The target is a DUF6973 domain-containing protein from Bacillus paramycoides.

Target sequence: MLGDAFRHSYWNALMSREIGVANAKFVGDLHEDFNWGGQKRYNMDSYNNMKGRDMYQWRVHNGWATNNLSLMNNLR

Starting minibinder sequence: MKKIMKKFISFVINQAKAFIKKTSKLSSSPESKRKIRVSKIIIKKLKKLLKKVDKGLSPKKSVDILNKILKIAEKNNLKFLVMILQAFLH

This is the structural model for those sequences.
């Protein structure tokens, strides 16, 4: 569970950097729809996906680094 | 399942097309030309997969083909495609 939450958040931060936040959301939502595991699982995974995108946007807004290590260290 | 898979494949095709357009305008390096060439190959494979999905190809077989395309993207350093494919297939 904890590792899974981190994985979702980190992937969304990376995707946001590489293809943009809107596209990252689109892919993440499709992933959760395709791998449906129930409403509780969907809500939890979608929330963690959003946290990753929001953290990325916050770092960009403040002019902070967005390299892999910076993104990883700011999700924990 | 069919609808979600078709949406994803179409999205990847569009992202690869956008990459080709952008890269063609910005660079003529050998590496850029290779990435454009491979991206065109990936688009062709994705269009073929899209037709098969539309005709009822199973989600499991579709994932198998997408994983093969992911390996092509990895081998050729197409980072944007690797990210998109891993995120969906994960």
């Amino acid at each position: 569970m904890l590792g899974d939450a981190f994985r979702h958040s980190y992937w969304n931060a990376l995707m946001s950097r590489e293809i943009g936040v809107a596209n990252a959301k689109f892919v993440g939502d499709l992933h959760e729809d395709f791998n449906w595991g129930g409403q509780k699982r969907y809500n939890m995974d979608s929330y963690n996906n959003m946290k990753g995108r929001d953290m990325y946007q916050w770092r960009v807004h403040n002019g902070w680094a967005t390299n892999n290590l910076s993104l990883m260290n700011n999700l924990r | 399942m069919k609808k979600i898979m078709k949406k994803f494949i179409s999205f990847v095709i569009n992202q690869a097309k956008a990459f080709i357009k952008k890269t063609s305008k910005l660079s003529s390096s050998p590496e850029s030309k290779r990435k454009i060439r491979v991206s065109k190959i990936i688009i062709k494979k994705l269009k073929k997969l899209l037709k098969k999905v539309d005709k009822g190809l199973s989600p499991k077989k579709s994932v198998d083909i997408l994983n093969k395309i992911l390996k092509i993207a990895e081998k050729n350093n197409l980072k944007f495609l690797v990210m998109i494919l891993q995120a969906f297939l994960h």

Every structure we discuss, and every effect of a sequence change, is predicted by computation rather than measured.

## Candidate 1: helix 3 and the C-terminus

We begin with K68->E/H90->Q in the binder, which makes no real difference to predicted complex formation. Position 68, in helix 3, has no lasting contact with the target either way. At the chain's end, H90 rests against target R7, whereas glutamine lies against target W11, hydrogen bonds to it, and makes a backbone hydrogen bond with H31. The exchange brings no net benefit, so the starting sequence remains our working design.

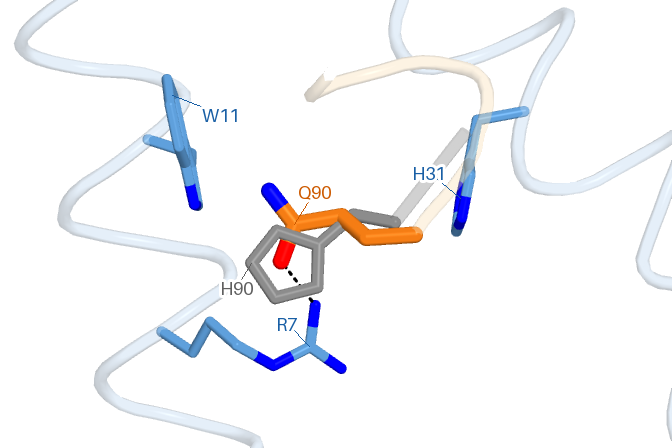
H90->Q near target R7, W11 and H31, with the old side chain in gray, the new one in orange and target residues in blue. These views use one predicted model apiece and draw its polar contacts as dashes; only those that persist from model to model count as bonds in the text.

## Candidate 2: two sites in helix 4

In terms of predicted binding, M83->R/A87->M is a step backward. Arginine keeps methionine's contacts with target L14 and E18 and forms a salt bridge to E18, but it also brings its positive charge close to target R17. Binder M87 reaches beyond alanine's partner, target M15, to N12, V27 and H31. Other contacts shift, and binder P59 and V63 lose target F34. Repulsion or crowding could be responsible, but we cannot separate them. We keep neither substitution.

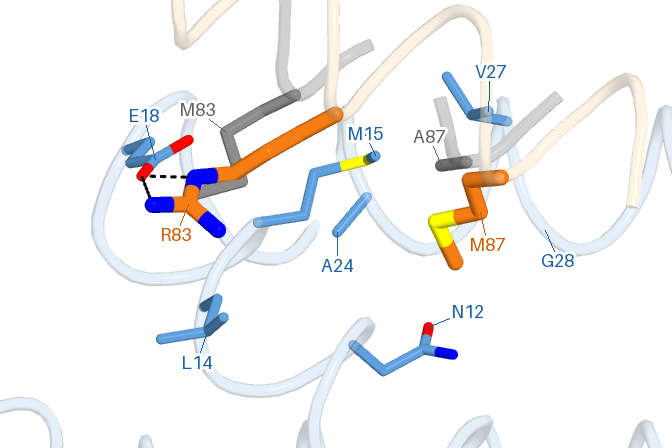
M83->R/A87->M among target residues including N12, L14, M15, E18 and V27.

## Candidate 3: a pair of alanines

The I4->A/Q86->A variant is modelled as an affinity-reducing change. In helix 1, I4 covers target L30, D33 and F34, and alanine no longer reaches L30. In helix 4, Q86 leans on target W11, which alanine only grazes. Both substitutions remove packing, so either may contribute, and we drop the pair.

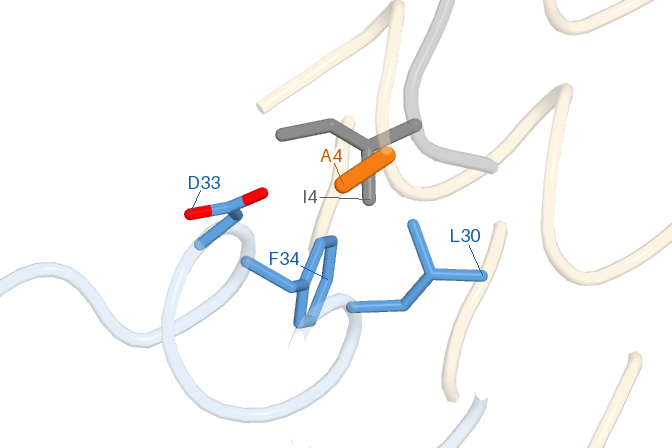
I4->A beside target L30, D33 and F34.

## Candidate 4: helices 1 and 4

For K7->I/M83->W, the computed affinity declines. Isoleucine keeps the lysine's contact with target L30 and adds F26. Tryptophan holds on to target L14 and gains W11 and M15, but gives up E18. Meanwhile, binder P59 and V63 again lose target F34. Perhaps the added bulk changes how the binder sits, though we cannot blame either substitution alone. The working design stands.

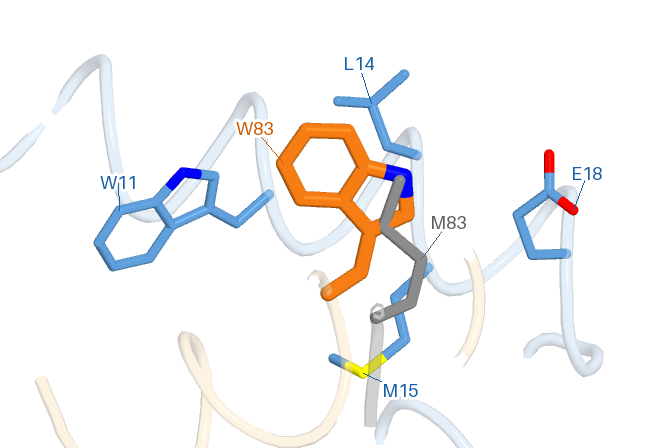
M83->W with target W11, L14, M15 and E18.

## Candidate 5: position 26

L26->Q is probably a neutral change, according to the prediction. Neither leucine nor glutamine at this helix 1 position stays in touch with the target, which would explain why polarity matters little here. We retain leucine.

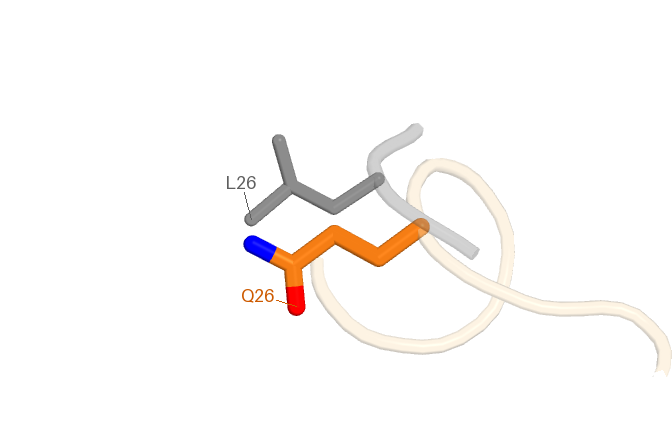
L26->Q, with no target residue near enough to show.

## Candidate 6: position 83

With M83->V in place, the binder is expected to bind the target better. Methionine touches target L14 and E18; valine keeps both and adds W11 and M15. So the smaller side chain has more neighbors, which suggests that a compact, branched hydrophobic group nestles well against this helical surface. The larger arginine and tryptophan fit that reading, although each came with a second substitution. V83 enters the working design.

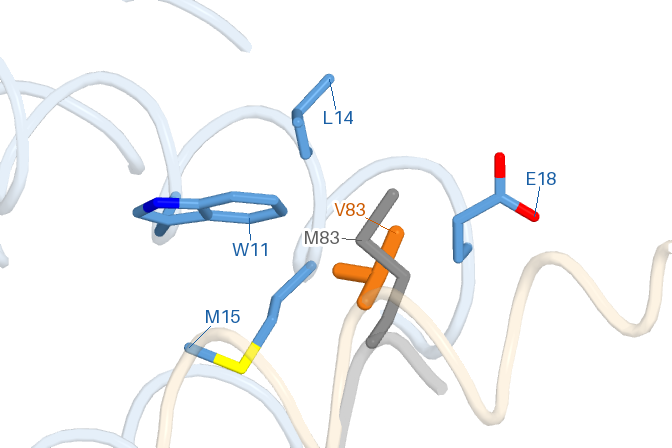
M83->V with target W11, L14, M15 and E18.

## Candidate 7: position 15

Now take Q15->I, whose predicted consequence for complex formation is a large loss. Both side chains, in helix 1, merely brush target I19 and N23, so the local contacts don't explain it. Farther away, binder P59 and V63 come off target F34, hinting at a shift in the binder's position. Glutamine stays.

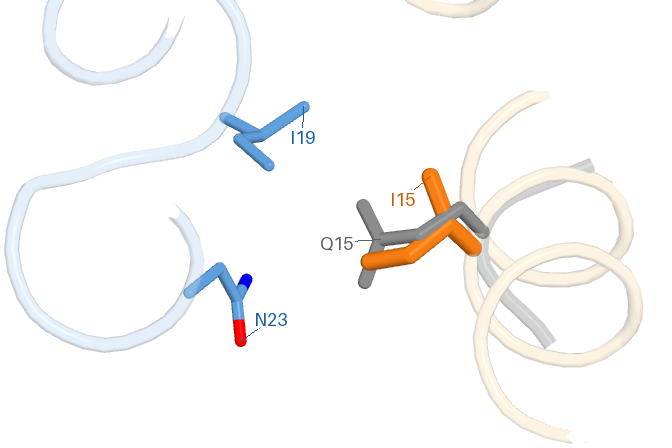
Q15->I near target I19 and N23.

## Candidate 8: neighbors in helix 4

In terms of modelled binding, A87->V/F88->L is a long step backward from the working design. Beforehand, A87 sits against target M15, and F88 against target L30, H31 and F34. Afterward, the binder cannot be placed reliably, so we have no new contacts to interpret. Valine may crowd a tight spot, or leucine may fail to replace the aromatic ring. We discard both.

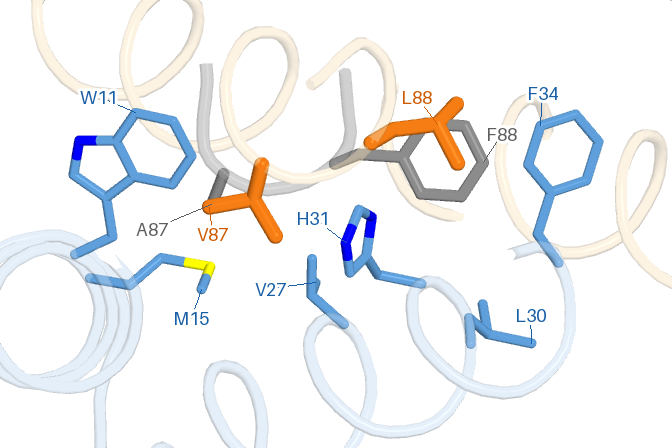
A87->V/F88->L with target W11, M15, V27, L30, H31 and F34.

## Candidate 9: along helix 4

The K79->H/Q86->M variant is computed to be affinity-neutral. Histidine, like lysine, only skims target E18, and methionine lies against target W11 just as glutamine does. The two similarly sized side chains at position 86 seem able to do the same packing job. Neither substitution is carried forward.

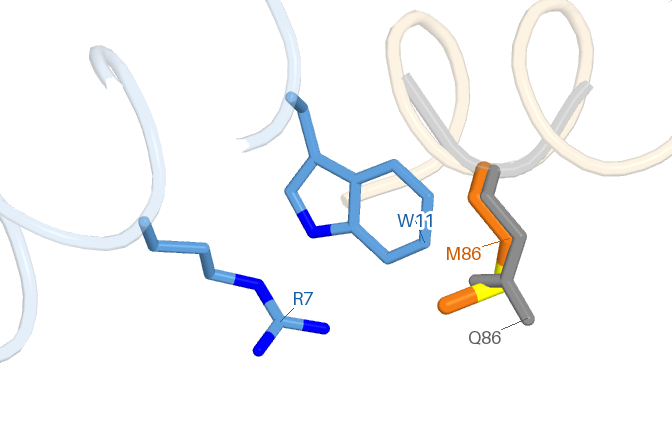
Q86->M beside target R7 and W11.

## Candidate 10: position 26 again

For L26->Q, now in the presence of V83, the predicted affinity holds steady. As before, neither side chain has a lasting partner on the target, and the working design keeps its leucine.

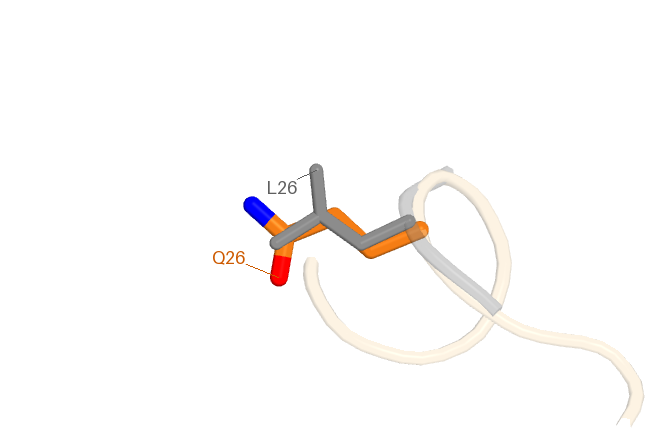
L26->Q, too far from the target for any of its residues to appear.

## Candidate 11: position 79

K79->I is probably neutral too, as modelled. Isoleucine settles against target E18, which the lysine hardly reaches, but this extra contact from helix 4 apparently adds too little to matter on its own. We stay with the working design.

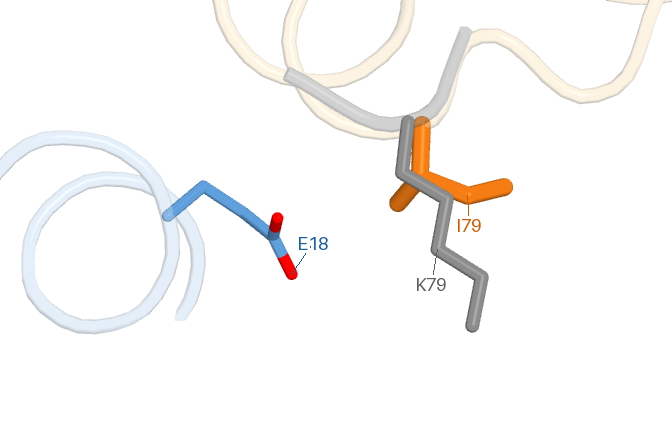
K79->I next to target E18.

## Candidate 12: the start of helix 1

With I4->T/F8->V in place, the binder is expected to bind far worse. Threonine keeps isoleucine's contacts with target L30 and F34 but loses D33. Valine scarcely reaches target L30, where the phenylalanine was well seated. The likely lesson is that this patch needs substantial hydrophobic side chains to cover it, although we cannot divide the loss between the two. I4 and F8 remain.

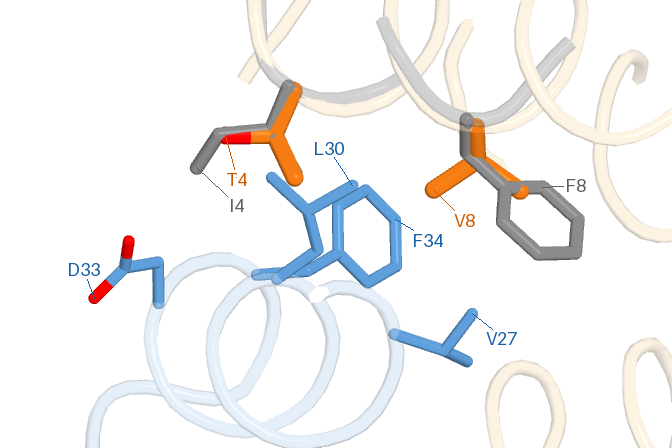
I4->T/F8->V facing target V27, L30, D33 and F34.

## Candidate 13: helix 4 and the C-terminus

Next comes K79->I/H90->Q, and the predicted consequence for complex formation is a gain. Position 79 only grazes target E18, before and after. The visible change is at position 90. Histidine in the working design makes just glancing contact with target R7 and H31, while glutamine hydrogen bonds to R7 and rests against both R7 and W11. Binder A87 and F88 also gain backbone hydrogen bonds with target H31.

It is tempting to credit the glutamine with anchoring the end of the helix. But recall that K79->I alone is neutral, as is H90->Q alongside K68->E in the starting sequence. The benefit may depend on the combination, or on V83. Both substitutions join the working design.

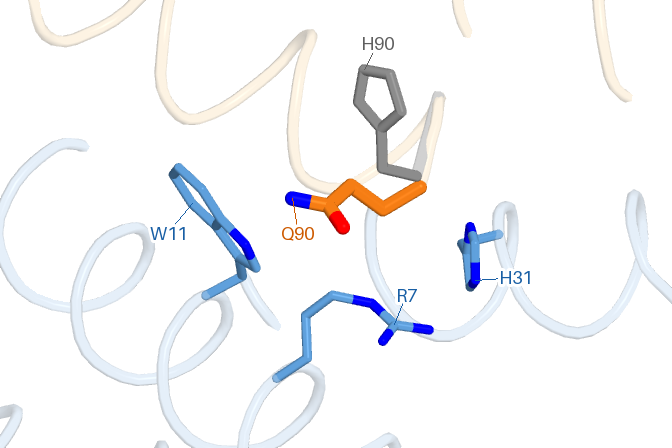
H90->Q with target R7, W11 and H31.

## Candidate 14: position 16

In terms of predicted binding, A16->L is neither a gain nor a loss. Alanine at this helix 1 site has no consistent contact with the target, and the longer leucine finds none either. We keep alanine.

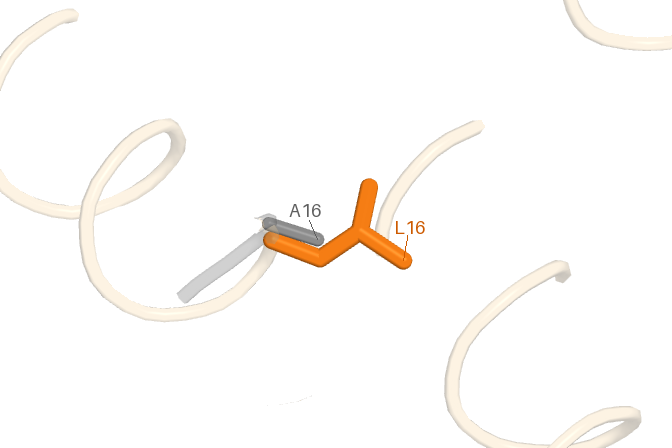
A16->L, with no target residue close enough to draw.

## Candidate 15: a loop and helix 3

The L57->I/K75->D variant is modelled as an affinity-neutral change. One substitution reshapes a hydrophobic side chain in a loop, and the other reverses a charge in helix 3. Neither position engages the target steadily in either form, and we adopt neither substitution.

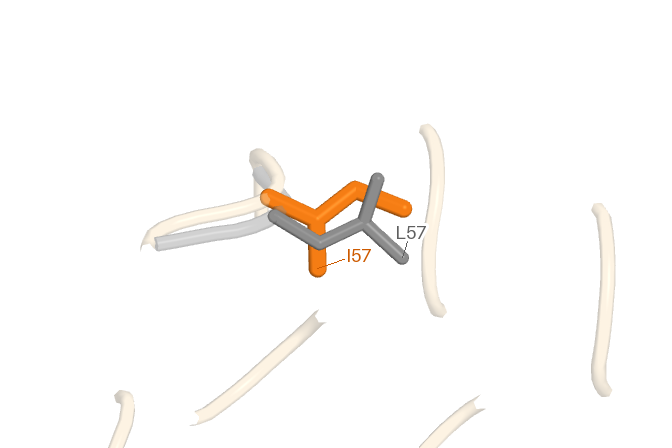
L57->I, with no target residue in range.

## Candidate 16: position 88

For F88->T, the computed affinity declines sharply. Phenylalanine lies against target L30, H31 and F34 and makes a backbone hydrogen bond with H31. Threonine loses that bond and only brushes target V27 and H31, while binder V83 and Q86 lose target W11. This time position 88 changes alone, so we can infer that its large ring helps seat helix 4. F88 stays.

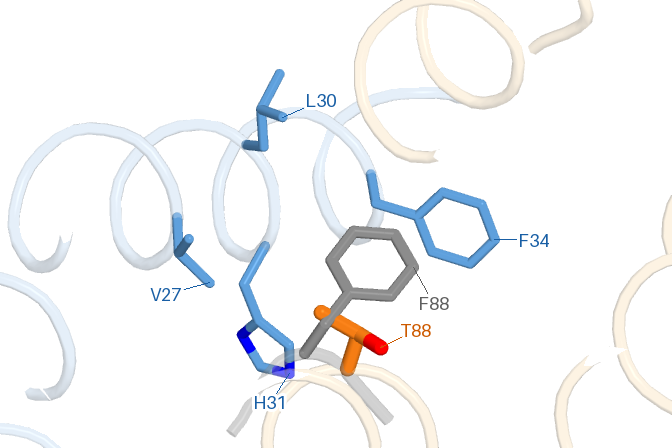
F88->T among target V27, L30, H31 and F34.

## Candidate 17: position 23

T23->K is, by prediction, probably a neutral change. Neither threonine nor the longer, positively charged lysine keeps contact with the target from this part of helix 1, so the working design is unchanged.

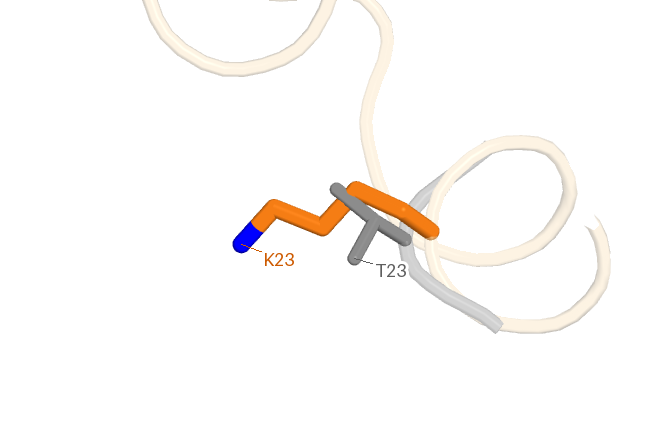
T23->K, with no target residue near enough to appear.

## The final design and what the target wants

The best design overall carries K79->I/M83->V/H90->Q. It is predicted to bind far better than the starting sequence, and its interface is modelled with confidence.

Final sequence: MKKIMKKFISFVINQAKAFIKKTSKLSSSPESKRKIRVSKIIIKKLKKLLKKVDKGLSPKKSVDILNKILKIAEKNNLIFLVVILQAFLQ

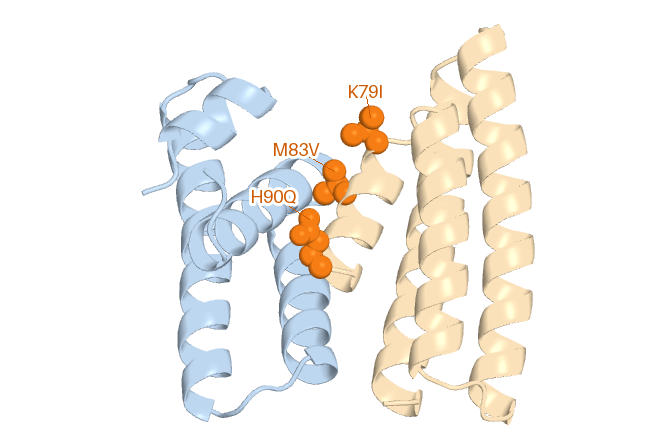
The whole final complex, with the target in pale blue, the binder in pale orange and the side chains of K79->I/M83->V/H90->Q as orange spheres.

So what should we take away? The predictions favor a largely hydrophobic face built from binder helices 1 and 4. From the N-terminal end, M1, I4, M5, K7 and F8 cover the patch around target L30 and F34, while binder F11 meets target I19, N23, F26 and V27. Binder P59 and V63 also support target F34 from helix 3, and the candidates that lose those contacts fare worse.

In helix 4, the predictions favor a compact valine at 83, facing target W11, L14, M15 and E18, and a large aromatic ring at 88. Between them, binder I84, Q86 and the small A87 meet target I19, W11 and M15, respectively. At the C-terminus they favor a glutamine that can hydrogen bond to target R7, in company with isoleucine at 79.

They argue against threonine at binder position 88 and isoleucine at 15. With less certainty about the individual sites, they also argue against shrinking positions 4, 8 and 86, or putting bulky residues at 83 and 87. The substitutions tried away from the interface leave predicted binding about where it is.